The target is copper resistance protein NlpE from Xanthomonadaceae.

Target sequence: MNGKATILGVLAAVAAGLPAAPARARDACLVGSWSPVGNGAAEWVQRQAPGMKMMVTQQVATLRLGADGHYSLQSQVRAEAGNEGRSARSDGTFSARGSWSSADGKLTLAPTASTTDGKVELGAGNGPTTGFALPKSGAQATIHEYACKGDVLETRMPIPGVADPIVQRYRRQ

Starting minibinder: MSSSKRIRNRIPILSKEGKYLAVSYIEKYVDDDDDDEEYRAKLKKALKDMGVSIDVSGVDDEELELLIIFILLKMLLQL

The two are predicted to dock like this:
Amino acid sequence: MNGKATILGVLAAVAAGLPAAPARARDACLVGSWSPVGNGAAEWVQRQAPGMKMMVTQQVATLRLGADGHYSLQSQVRAEAGNEGRSARSDGTFSARGSWSSADGKLTLAPTASTTDGKVELGAGNGPTTGFALPKSGAQATIHEYACKGDVLETRMPIPGVADPIVQRYRRQ
Amino acid sequence: MSSSKRIRNRIPILSKEGKYLAVSYIEKYVDDDDDDEEYRAKLKKALKDMGVSIDVSGVDDEELELLIIFILLKMLLQL
């Protein structure tokens, strides 16, 4: 009765006989931990609502791209906007994790989990504010055109129907 | 006033890109023939579908619109 031993031996031989797939989809330059340089994505958001006097600051952000194809993103974003005596303000932490790949100058981030912690506060004139928990972001895949060289990474995320992409620059940690 | 006109009255505070994003989302919910109560209820549904299921009874329609736009723009930083 040798069927299981034969099957196991064949599977082991096949696995040992296959080369490790070259990282055809993953650029080795991208592997690492990255911190944003400047405030490019936040400035893009500010430009979309000039009449709201929107101010956005991304205070802490780390993008980690693992050699194993897993990624994580962690950031803290403070935002403030107002119009005609009304205001909105938030301060929150966002995190996401999932898989990543690269091919043909494009970086794909495919989240499987995310968390959002923080508040939004609304105000009218000098009256009291009303507060809400920040809504949870959906887990949505993104595709970024990128350029990576040494310790510098730049990404460009096109938005459908919008000519001006979101541009973010990073330095390797 | 129609719901499309109410949203369009807020549009001068947005860029062309911000306008496209905000109008594209809000127009899924509101109709030109909505009265004030229908319009407000649809804005609350738009917020609820974004994950904001909080009592907004002290928040007027312009504040609700500001909140929706603010959250939509902020969520782009979380993609």

All structures and binding changes here are computed predictions, not measurements.

## Step 1: Positions 54 and 76

What does I54->E + L76->F do to the starting binder? The design ranks higher and becomes the reference, the best so far, on which further swaps build. In a binder loop, E54 keeps isoleucine's contact with target F132 and adds a hydrogen bond to the backbone of A133. On the binder's second helix, F76 reaches beyond target W44 to M157, I159 and I166, a hydrophobic patch that plausibly suits a larger ring. The pose shifts, and neither swap can be credited alone.

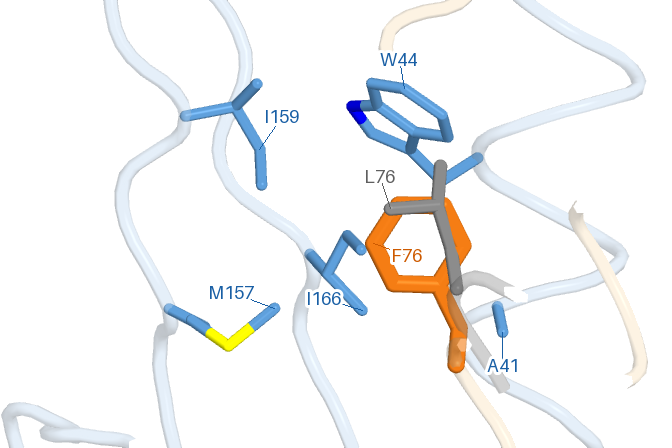
L76->F beside target W44, M157, I159 and I166, with the old side chain gray, the new one orange and target residues blue. Only one of the repeated predictions is pictured each time, with dashes for its possible hydrogen bonds; some don't hold up in repeat predictions, and the text doesn't count them.

## Step 2: Positions 54, 73 and 79

How does E54->D + L73->V + L79->Y compare? It ranks lower, so the reference stays. The shorter D54 loses the hydrogen bond to target A133, V73 trades target A42 for V45, and terminal Y79 leaves target M157 for T142, H144 and Y170. In the shifted pose, binder F76 also loses target W44. Any of these changes could contribute.

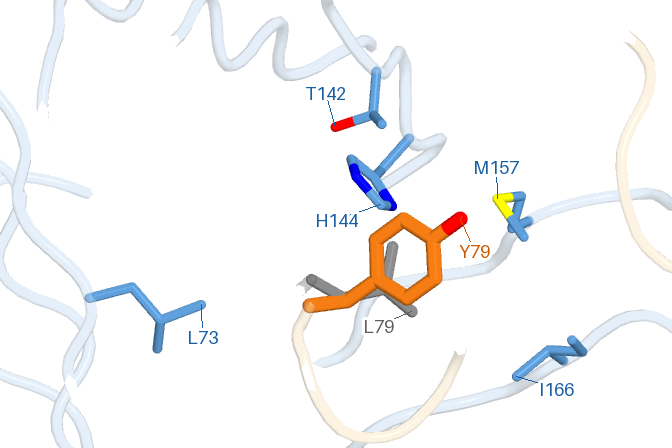
L79->Y with target T142, H144 and M157.

## Step 3: Position 12

What follows from P12->E in the binder's first strand? The model finds binding less likely, and the swap is dropped. Neither residue holds a steady target contact here, so direct contacts offer no explanation. The pose moves, perhaps because proline's restraint on the backbone is gone.

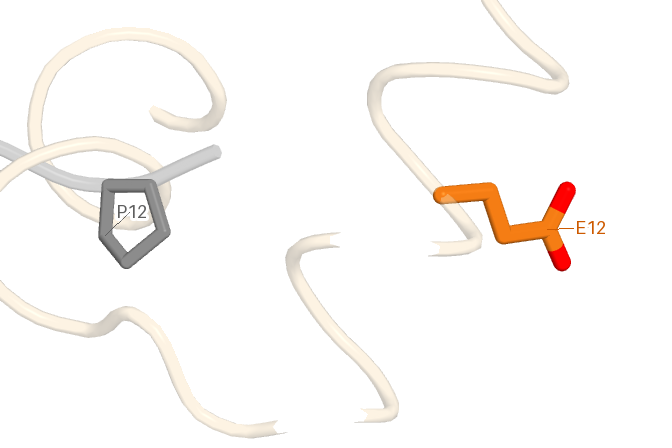
P12->E, with the old binder overlaid on the new pose and no target residue near enough to draw.

## Step 4: Positions 70, 73 and 75

Where does F70->N + L73->F + M75->F, all on the second helix, place the design? It ranks higher and is the new reference. N70 gives up much of phenylalanine's spread over the target's strands but hydrogen-bonds to target S90. F73 keeps target A42 and M54 and adds N39, A41, V56, V77 and A79. F75 rests against target P135 and S137, where methionine only grazed S137. The new rings may outweigh the packing lost at 70, though the swaps come together and the pose shifts.

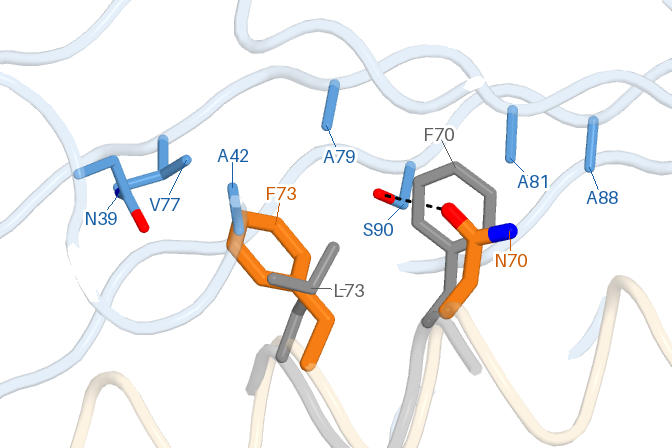
F70->N + L73->F among target N39, A42, V77, A79 and S90.

## Step 5: Position 60

Does the loop swap D60->E matter? Yes, it ranks lower, and D60 stays. Both acids form a salt bridge with target R86, so the contacts do not explain the difference. Glutamate's extra flexibility is one possible cost.

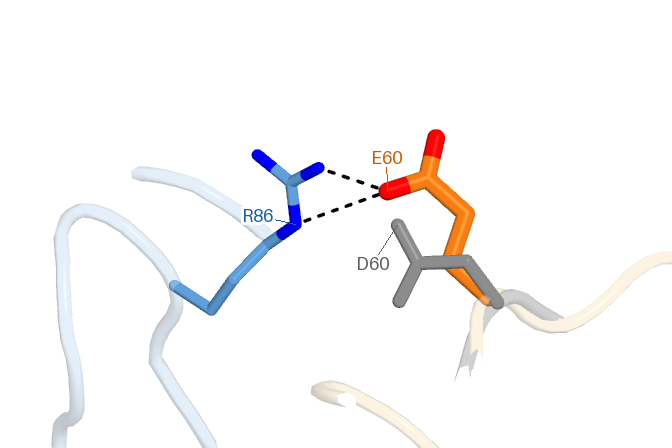
D60->E next to target R86.

## Step 6: Position 74

What happens with K74->N on the second helix? The ranking is about level, and the reference keeps lysine. Both residues touch target F94 and L134, while a hydrogen bond to target S90 replaces one to the V77 backbone. The positive charge appears dispensable.

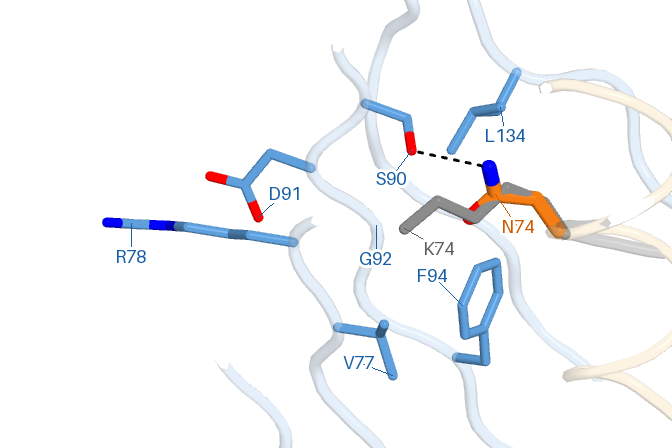
K74->N with target V77, S90, F94 and L134.

## Step 7: Position 18

How does the binder take G18->Q in a loop? By the model it is far less likely to bind, so glycine remains. G18 only brushes target Q140, and Q18 has no lasting contact, which hardly accounts for so large a drop. The loop may need a backbone shape that glycine adopts more easily.

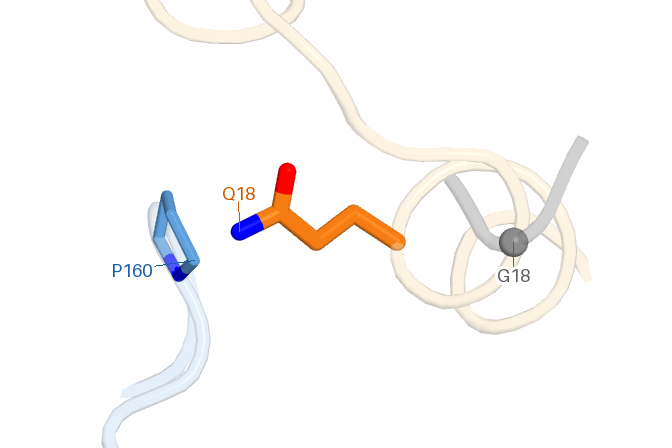
G18->Q near target P160, with the old binder overlaid on the new pose.

## Step 8: Position 70

What is the effect of N70->L? The design ranks higher and takes over as the reference. Leucine gives up the hydrogen bond to target S90 but still lies against S90 and V120, and adds A81, A88 and R89. Since this swap stands alone, it suggests that these target strands reward nonpolar coverage more than that hydrogen bond.

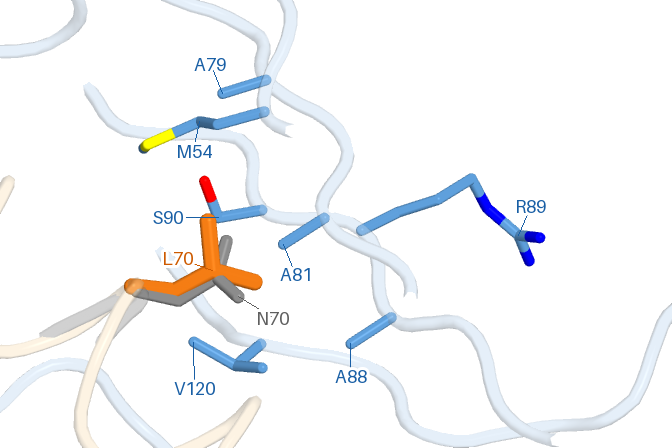
N70->L against target A81, A88, R89, S90 and V120.

## Step 9: Positions 54 and 77

How does E54->T + L77->R fare? It ranks far lower and is discarded. The model cannot place this binder with confidence, so its contacts are unknown. In the reference, E54 hydrogen-bonds to target A133, and helical L77 sits against target V77 and F94. Forcing a charge into that nonpolar spot is a plausible cause, but T54 may share the blame.

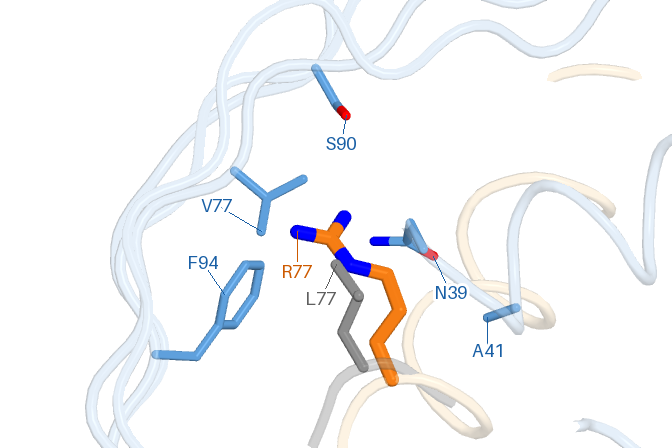
L77->R with target N39, V77 and F94.

## Step 10: Position 79

What does L79->Q do at the binder's C terminus? Predicted binding is essentially unchanged, and the reference stands. Glutamine keeps the contact with target M157 and loses T142, suggesting that this end tolerates a polar side chain.

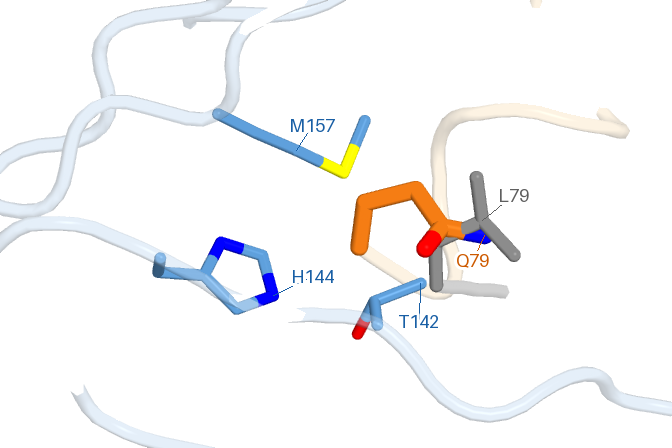
L79->Q beside target T142, H144 and M157.

## Step 11: Position 69

Does I69->V on the second helix change the ranking? It comes out about the same, and I69 is retained. The smaller valine loses target V45 but still meets M52, so the V45 contact seems to matter little.

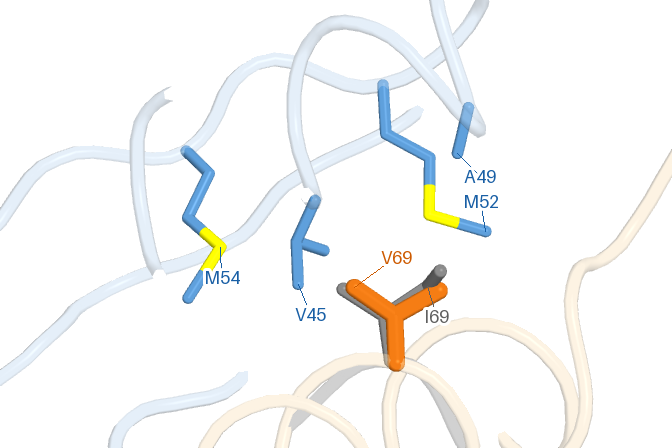
I69->V near target V45 and M52.

## Step 12: Positions 12, 62 and 69

What comes of P12->D + E62->K + I69->S? Binding becomes far less likely by the model, and none is kept. D12 loses the contact that proline now makes with target Q48. On the helix, K62 loses a backbone hydrogen bond to target N83 but forms a salt bridge with E84, while S69 offers target M52 a small polar group in place of a hydrophobic one. The pose shifts, and the binder's second strand loses contacts with target W44, Q140 and P160. A new salt bridge evidently does not guarantee a net gain.

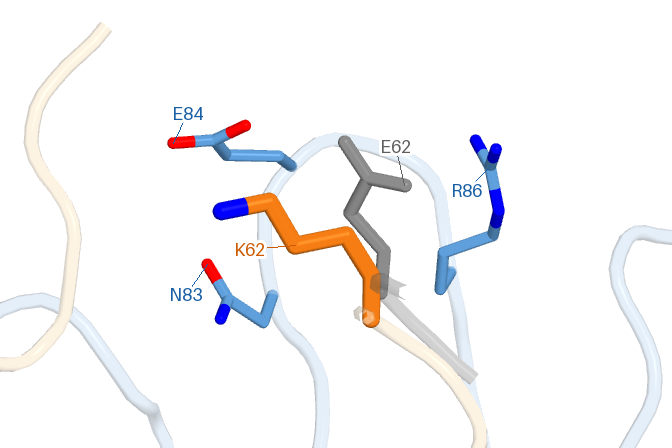
E62->K with target N83, E84 and R86.

## Step 13: Positions 60 and 75

Where does D60->S + F75->Y land? It ranks about even with the reference, which stays. S60 loses the salt bridge to target R86, and Y75 keeps target S137 but loses P135. Unless the swaps offset each other, neither lost contact is essential.

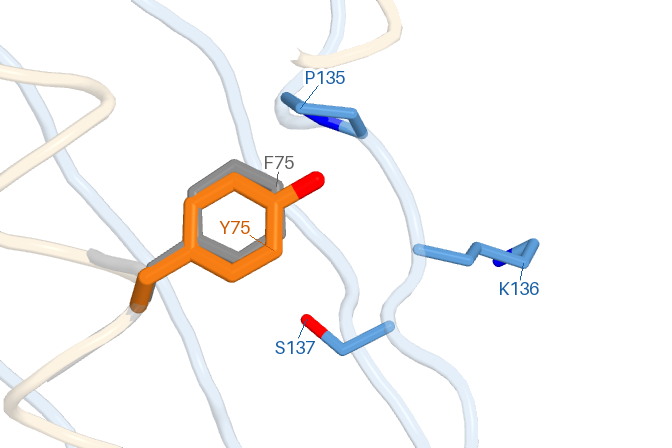
F75->Y alongside target P135, K136 and S137.

## Step 14: Position 77

What about L77->N alone? It ranks lower, so leucine stays. Asparagine hydrogen-bonds to target N39 but gives up V77 and F94, and the binder's strands lose contacts too. Together with step 9, this suggests that binder position 77 needs a hydrophobic side chain.

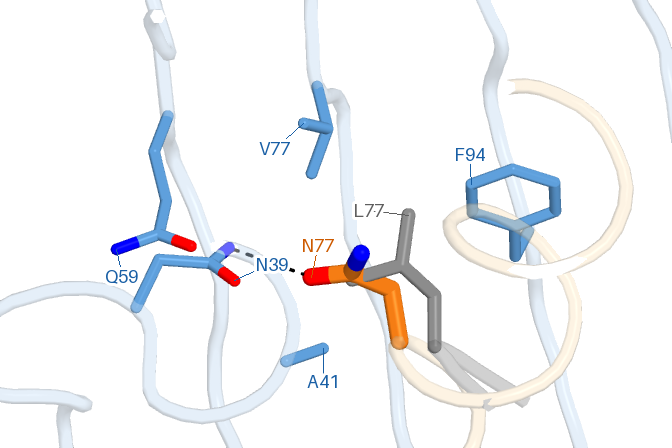
L77->N among target N39, V77 and F94.

## Step 15: Positions 63, 66 and 70

How is E63->S + L66->M + L70->I on the second helix judged? The model ranks it far lower, and it is set aside. S63 only skims target R86, where glutamate lay against it, and M66 keeps most of leucine's neighbors but loses target N83. I70 retains target A81 and V120 while losing A88, R89 and S90. Isoleucine branches closer to the backbone and may fit poorly here, though its share of the drop is not isolated.

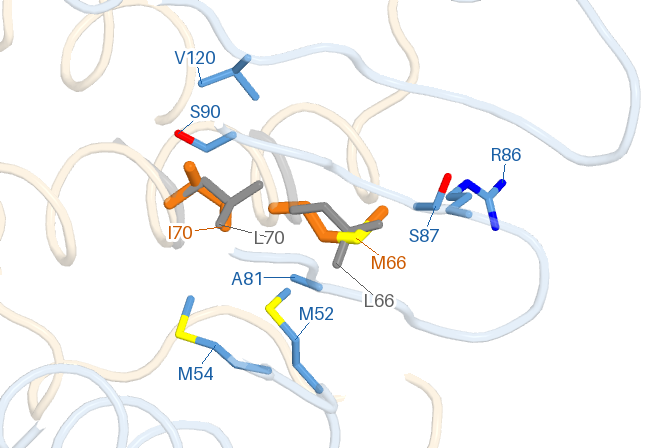
L66->M + L70->I with target M52, A81, R86, S90 and V120.

## Step 16: Positions 21 and 70

What results from L21->A + L70->M? The design is less likely to bind, by the model, and the reference holds. A21 loses target Q140, and nearby binder V23 loses packing against target W44 and I159. M70 gives up target R89 but adds M54, A79 and E80. The cost could lie in the looser second strand or in methionine's flexibility.

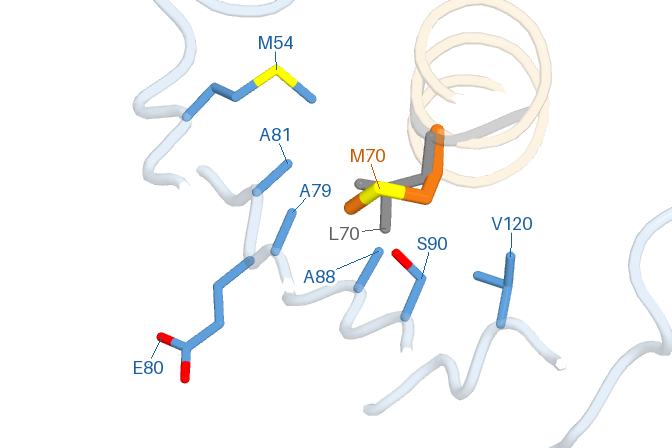
L70->M amid target M54, A79, E80, A81 and V120.

## What the target wants

The best design overall is the reference from step 8, which ranks far higher than the start and has a confidently predicted interface. It carries I54->E + F70->L + L73->F + M75->F + L76->F.

Final sequence: MSSSKRIRNRIPILSKEGKYLAVSYIEKYVDDDDDDEEYRAKLKKALKDMGVSEDVSGVDDEELELLIILILFKFFLQL

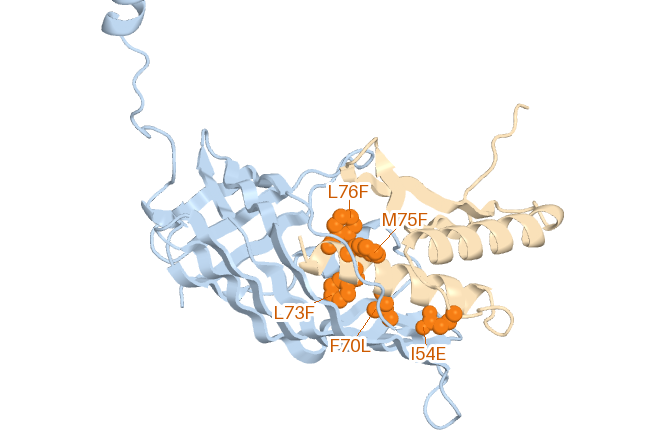
The final complex, with the target pale blue, the binder pale orange and side chains changed from the start as orange spheres.

The predictions favor a binder whose second helix presents a broad hydrophobic surface. The clearest evidence is for leucine over asparagine at 70, against target A81, A88 and V120, and at 77, against target V77 and F94. Phenylalanine appears suited to 73, near target A42, M54 and A79, and to 76, near target W44, M157, I159 and I166, as does a ring at 75, though each arrives with other swaps.

Around this core, the favored design sets L66 against target M52 and A81, uses E54 to reach the backbone of target A133, and lays V23 along target W44, I159 and P160. Binder positions 69, 74 and 79 tolerate valine, asparagine and glutamine respectively.

The predictions argue against polar side chains at binder 70 and 77, even when they add a hydrogen bond, and against glutamate at 60. They also favor keeping binder P12 and G18, which may matter more for backbone shape than for contact.